# Reading the interface between a minibinder and a Providencia acetyltransferase

The starting design is a 65-residue minibinder that sits against an acetyltransferase from Providencia. It pairs its fourth strand with a target strand, rests its helix on the target's sheet, and reaches across more of the surface with its C-terminal tail. All structures and binding changes described here are computed predictions, not measurements.

Target sequence: MFGIDLTFTLRKLTRQDKDFFFQLYSNLDVLRFVSNPKTEKEILAAFESRLPEWNLNSDHWLCLVIEDIQTCQPMGLMGFCLSFENQQRVGEIGYMIDPKFSGKGIATKALNMLLSKPEYAQIRSFIAIVTEGNLASEKVLIKNGFSMQKIIAENYEISGFVYDDICYELNR

Starting binder: SEEIILEELDKDGYKLIFFEQDGKLKARLYNPDGKIMDRFHPLDEAFYQRYLSRFQAGNYDLRER

This is the structural model for those sequences.
């Protein structure tokens, strides 16, 4: 009836996205299961590292903006970083959703769109690392066909607390 | 005891250390102010080359989402 049309695009990050990128990377609720708080210099370095042109031989993050088609409002970031393992490319998935758009299935749909793009079809293997307790992220991955590969006990420390990481994988 | 496996300081002042402690691979990433950005307690060995390659390319988001 009143459903917001959650029609959006995935477009490449540009310099015009700096304020949005900083908004997400400065937001402690966004970072809760992702990383330790970052300084402004660290956020700038992350932003600038994602600006170069990306192709299948790139070693930096592919970073796409999830953008509402009607309003042109950015709603999140999604992408992956490639590594070359056992003679094949493996994409490590990452994404962040602005909290005011959370709970609307945006990450699930955006991940499906990313994985369906013809330009990424030759990437046959993906992983995603999820901090223990991040149930929302696990649901996004499971709905996109990822399955738990392993638990990495006490792998990562966020804000003084040590967490297990859960490695999810997709082979297609 | 800690045995340093690799220590790299880049031109921008970031430092990455891989080391072994009690038979486990571990890692620390430092920002240019000398503060720790990330700790891995242990680091899964499958990620050693991934994180090293990312650091050498100037990508300090070793563990990203």
């Amino acid at each position: 009836m009143f459903g917001i049309d959650l029609t959006f695009t995935l477009r490449k990050l540009t310099r015009q996205d700096k304020d949005f990128f900083f908004q997400l990377y400065s937001n402690l609720d966004v970072l809760r299961f992702v990383s330790n708080p970052k300084t402004e210099k660290e956020i700038l370095a992350a932003f600038e590292s994602r600006l170069p042109e990306w192709n299948l031989n790139s070693d930096h993050w592919l970073c796409l903006v999830i953008e509402d088609i009607q309003t042109c409002q950015p709603m999140g970031l999604m992408g992956f970083c490639l590594s070359f393992e056992n003679q094949q490319r493996v994409g490590e998935i990452g994404y962040m959703i602005d909290p005011k758009f959370s709970g609307k299935g945006i990450a699930t749909k955006a991940l499906n769109m990313l994985l369906s793009k013809p330009e990424y079809a030759q990437i046959r293997s993906f992983i995603a690392i999820v901090t223990e307790g991040n149930l929302a992220s696990e649901k996004v991955l499971i709905k996109n066909g990822f399955s738990m590969q392993k638990i990495i006990a006490e792998n990562y420390e966020i804000s003084g607390f040590v967490y297990d990481d859960i490695c999810y994988e997709l082979n297609r | 005891s800690e045995e340093i496996i690799l220590e790299e300081l880049d031109k921008d002042g970031y430092k990455l250390i891989f080391f072994e402690q009690d038979g486990k691979l571990k890692a620390r990433l430092y920002n240019p102010d000398g503060k720790i950005m990330d700790r891995f307690h242990p680091l899964d060995e499958a990620f050693y080359q991934r994180y090293l390659s990312r650091f050498q390319a100037g990508n300090y988001d070793l563990r990203e989402r």

Binder R39 and H41 pair backbone to backbone with target E157 and N155, while binder F40 lies against target Y156. From the binder's helix, R50 and R54 form salt bridges with target E85 and E92. Each round alters the current lead, initially this design.

## 1. What happens with N31H and M37N?

N31H with M37N is predicted to weaken binding sharply. In the lead, binder N31 hydrogen-bonds to target E42, and binder M37 rests against the same glutamate. The variant cannot be placed reliably, so its contacts are unknown. A short, polar asparagine may replace methionine's packing poorly, but neither substitution is tested alone.

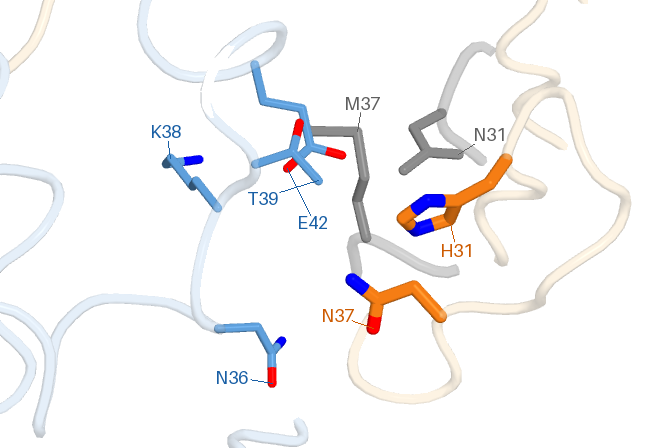
M37N and N31H laid onto the earlier pose, with old side chains gray, new ones orange, and target N36, K38, T39 and E42 blue. Only one of the repeated predictions is pictured each time, with dashes for its possible hydrogen bonds; the description keeps to bonds found in a majority of the models.

## 2. How does H41R fare?

H41R weakens predicted binding. Besides pairing with the target strand, the histidine hydrogen-bonds to target E157. Arginine might seem a natural partner for glutamate, but its long side chain may fit less well than a compact ring. No dependable model of the complex is available to check this.

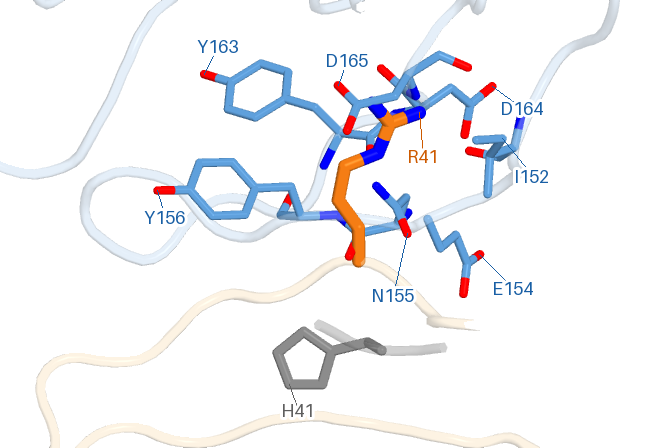
H41R overlaid on the earlier pose, near target I152, E154, N155 and Y156.

## 3. What do M37I, D61F and R63P do?

Binding is predicted to weaken with M37I, D61F and R63P. The set alters the methionine beside target E42 and removes two charges: binder D61 bridges to target K38 and R50, and binder R63 to target D165. Proline also constrains the tail. The new pose is uncertain, and the three effects cannot be separated.

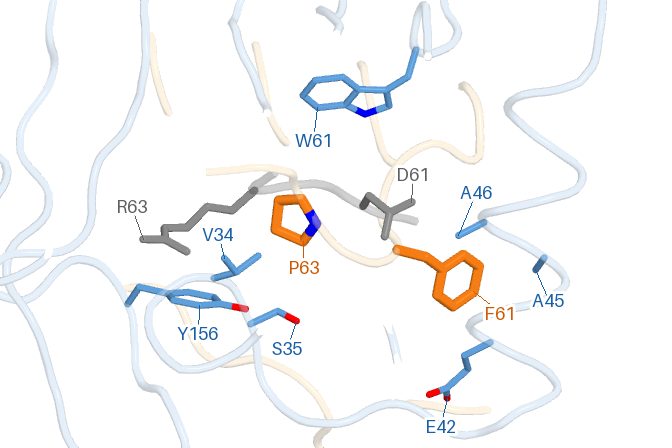
R63P and D61F with target V34, A46, W61 and Y156.

## 4. Does R65K change anything?

R65K leaves predicted binding about the same, and the lead stays. The terminal arginine lies against target V34 and hydrogen-bonds to the backbones of target Y95 and I129. Lysine only grazes these residues, while binder D38 gains a hydrogen bond to target N36. Either that compensates, or arginine's particular contacts matter little in this design.

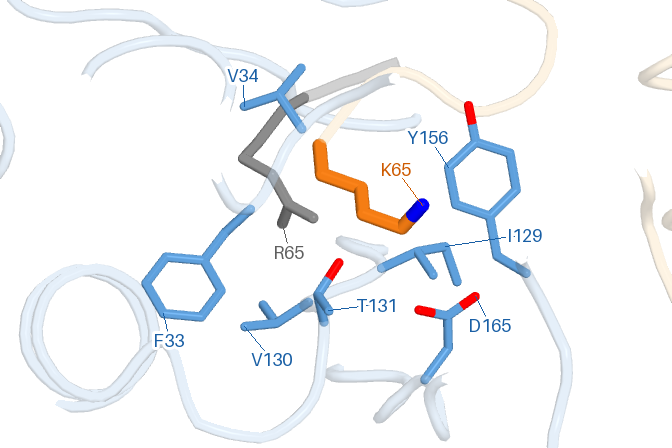
R65K among target V34, I129, T131, Y156 and D165.

## 5. What comes of N31D, K35R and S at position 63?

Together, N31D, K35R and R63S are predicted to strengthen binding greatly, and all three enter the current lead. Where binder K35 has no lasting contact, R35 forms a salt bridge with target E42, leans on target T39 and hydrogen-bonds to the backbone of target P37. Binder S63 trades arginine's contacts with target V34, T131, Y156 and D165 for a hydrogen bond to target E92.

Binder D31 replaces a hydrogen bond to target E42 with a close approach of like charges, which the new arginine may offset. Elsewhere, binder D33 gains a salt bridge to target K41, and binder D61 loses its bridge to target K38. No single substitution can take the credit.

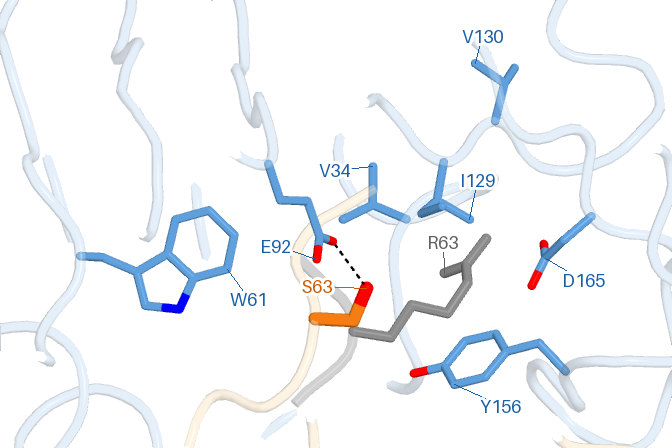
R63S with target V34, E92, Y156 and D165.

## 6. What is the effect of R65P?

R65P is predicted to weaken binding severely. In the current lead, the arginine nestles against target V34, I129 and Y156 and bridges to target D165. Proline sits instead against target W61 and G94, with backbone hydrogen bonds to target Y25 and R50, and binder S63 loses its bond to target E92. Given the earlier tolerance of lysine, this position probably suits a long, flexible, positive residue.

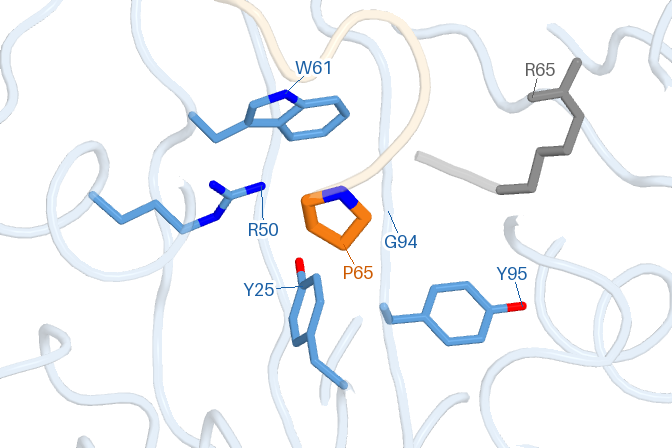
R65P near target Y25, R50, W61 and G94, with the old binder laid onto the new pose.

## 7. How do F47W and S63L fare?

Predicted binding is much weaker with F47W and S63L. Tryptophan touches target I129 and I152 just as phenylalanine does, so its bulk brings no new partner. Leucine lies against target Y156 but cannot supply serine's hydrogen bond to target E92. Either the larger ring or the missing bond could be responsible.

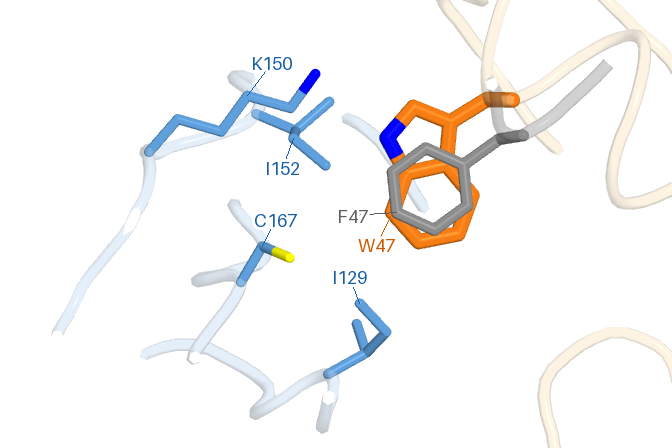
F47W beside target I129, K150, I152 and C167.

## 8. What about Y14E and R50N?

Y14E and R50N are expected to weaken binding substantially. Binder Y14 only brushes target A45, whereas binder R50 lies along target I127 and pairs with target E85. Asparagine lacks both that reach and that charge. This is a plausible cause, though the substitutions come together and the variant's placement is unresolved.

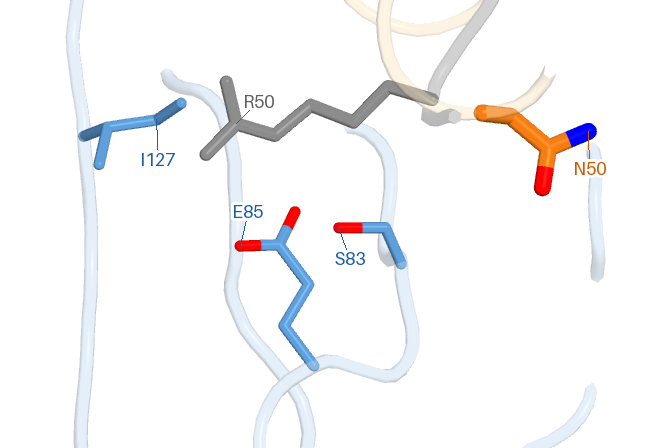
Binder R50N overlaid on the earlier pose, facing target S83, E85 and I127.

## 9. What does D61P do?

On its own, D61P greatly weakens predicted binding. The aspartate forms a salt bridge with target R50, and its backbone hydrogen-bonds to target W61. Proline removes the charge, has no backbone NH and limits how the tail can bend. Without a trustworthy pose, any of these remains a possible cause.

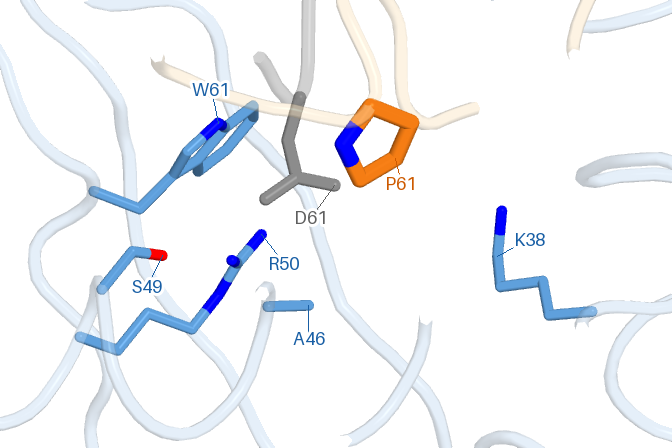
D61P near target K38, A46, R50 and W61.

## 10. What follows from D33W, E64M and R65W?

A large weakening of binding is predicted for D33W, E64M and R65W. In the lead, these three binder residues form salt bridges with target K41, R50 and D165, respectively. Their hydrophobic replacements cannot pair with those charges, which may be why the variant finds no clear binding position.

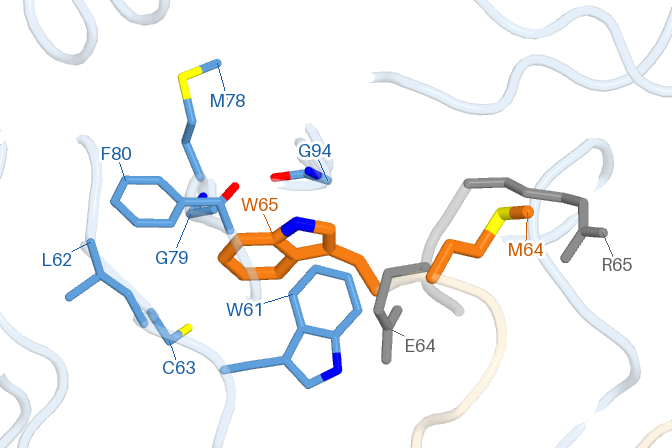
R65W and E64M overlaid on the earlier pose, near target W61, M78, F80 and G94.

## 11. What happens with F47S and A57K?

F47S with A57K is predicted to strengthen binding, and both are carried forward. Binder A57 already touches target D59, and lysine keeps that contact while adding a salt bridge. Serine gives up phenylalanine's hold on target I129 and I152, and binder H41 shifts a hydrogen bond from target E154 to E157. The new charge pair is a tempting explanation, but it is not tested alone.

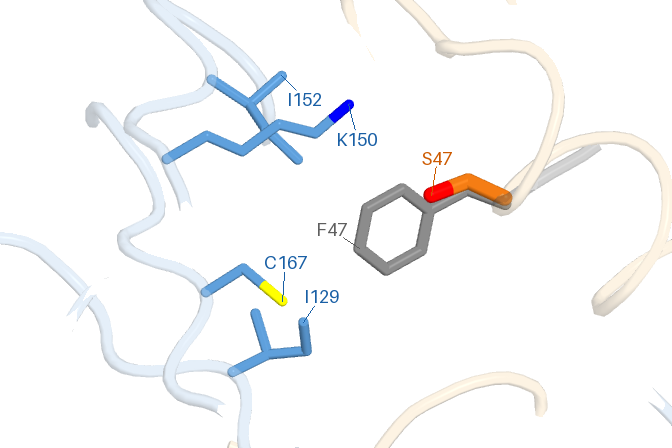
F47S beside target I129, K150, I152 and C167.

## 12. How do D31H, D38I and S63G play out?

The combination of D31H, D38I and S63G weakens modelled binding sharply. Histidine removes the like charge beside target E42, but nearby binder D33 loses its bridge to target K41. Isoleucine still touches target Y156, without aspartate's hydrogen bond. Glycine loses serine's bond to target E92 and may loosen the tail. These polar losses may together outweigh the contacts gained, including a bridge from binder E64 to target K38.

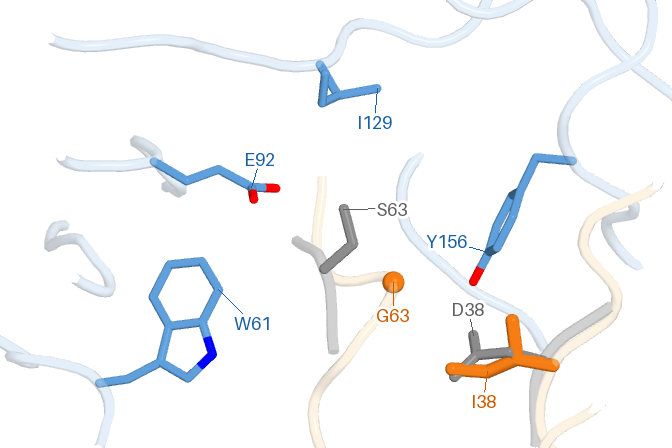
S63G and D38I with target W61, E92, I129 and Y156.

## 13. What is the effect of P42N?

P42N strengthens predicted binding and joins the current lead. Proline merely skims the target from I152 to N155. Asparagine hydrogen-bonds to the backbone of target A153, settles against target N155 and bonds to it through its own backbone. Binder H41 also gains contact with target N155 and V162. A more flexible residue that can donate hydrogen bonds seems to suit this polar edge.

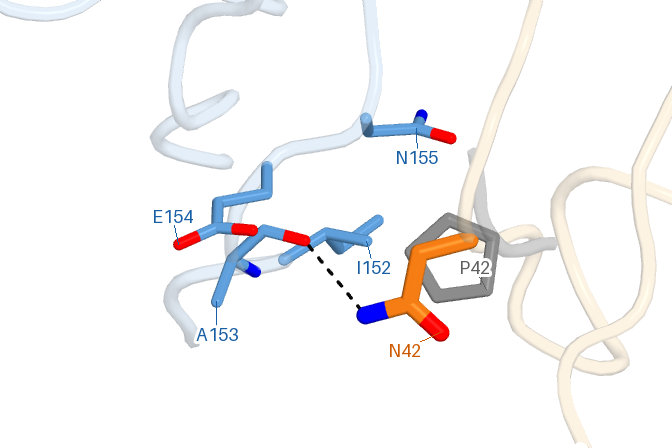
P42N alongside target I152, A153, E154 and N155.

## 14. What do M37T, F40L and D61Q do?

Predicted binding hardly moves with M37T, F40L and D61Q, so they are not kept. Threonine rests on target E42, which methionine now only grazes, and leucine takes over phenylalanine's contact with target Y156. Glutamine exchanges the salt bridge to target R50 for contact with target A46, keeping the backbone bond to target W61. Set beside D61P, this suggests that backbone matters more than charge at binder position 61.

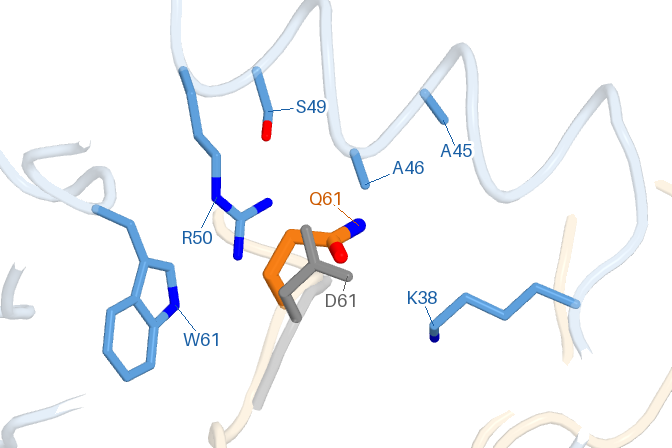
D61Q near target K38, A46, R50 and W61.

## 15. How does D38T fare?

With D38T, predicted binding holds roughly steady, and the lead keeps its aspartate. Threonine stays against target Y156 but loses the hydrogen bond to it, while other bonds come and go elsewhere. That bond appears dispensable, so its loss alone probably does not explain round 12.

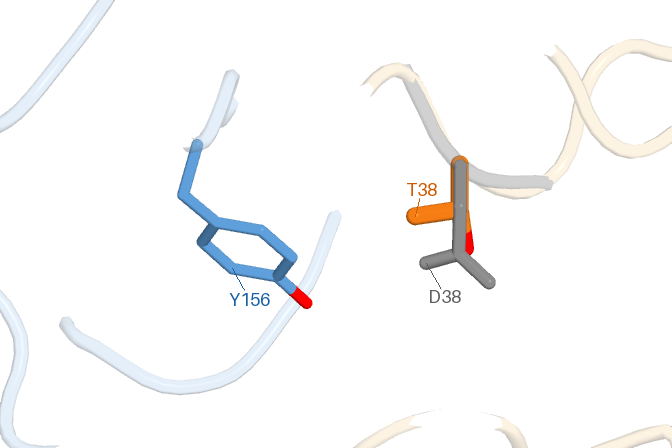
D38T next to target Y156.

## 16. What about N42F, D44N and R54A?

N42F, D44N and R54A are predicted to weaken binding heavily. Phenylalanine cannot make asparagine's side-chain bond to target A153. The other substitutions remove the charges that link binder D44 to target K150 and binder R54 to target E92. The variant has no well-defined pose, and each substitution's share is unknown.

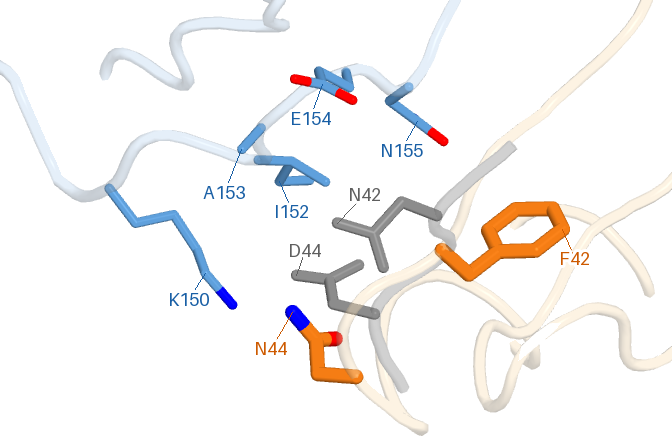
N42F and D44N overlaid on the earlier pose, near target K150, I152, A153 and N155.

## What does this target want from a binder?

The best design is the lead from round 13, carrying N31D, K35R, P42N, F47S, A57K and R63S. It is predicted to bind far more strongly than the start, with a confidently modelled interface.

Final binder: SEEIILEELDKDGYKLIFFEQDGKLKARLYDPDGRIMDRFHNLDEASYQRYLSRFQKGNYDLSER

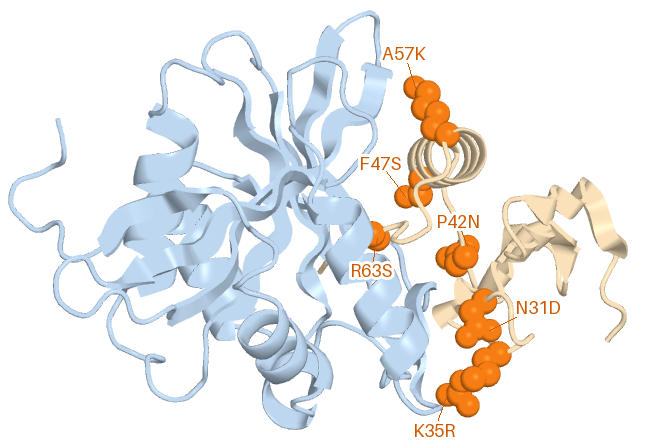
The whole final complex, with the target pale blue, the binder pale orange and side chains that differ from the start as orange spheres.

The predictions favor backbone pairing with target N155 and E157 through binder R39 and H41, followed by a hydrogen-bonding residue such as asparagine at position 42. Binder positions 38 and 40 cover target Y156 and allow some variety, while position 47 needs no aromatic ring.

Around that strand, the favored designs match the target's charges. Binder R50, R54 and K57 face target E85, E92 and D59, and binder D33 and D44 face target K41 and K150. Arginine at binder position 35 is also favored, though only tested in combination. In the binder's tail, the preferred pattern is serine at 63, glutamate at 64 and a long, positive side chain at 65.

The predictions argue against proline at binder positions 61 and 65, arginine at 41, and combinations that remove several salt bridges or the hydrogen bond from binder S63 to target E92.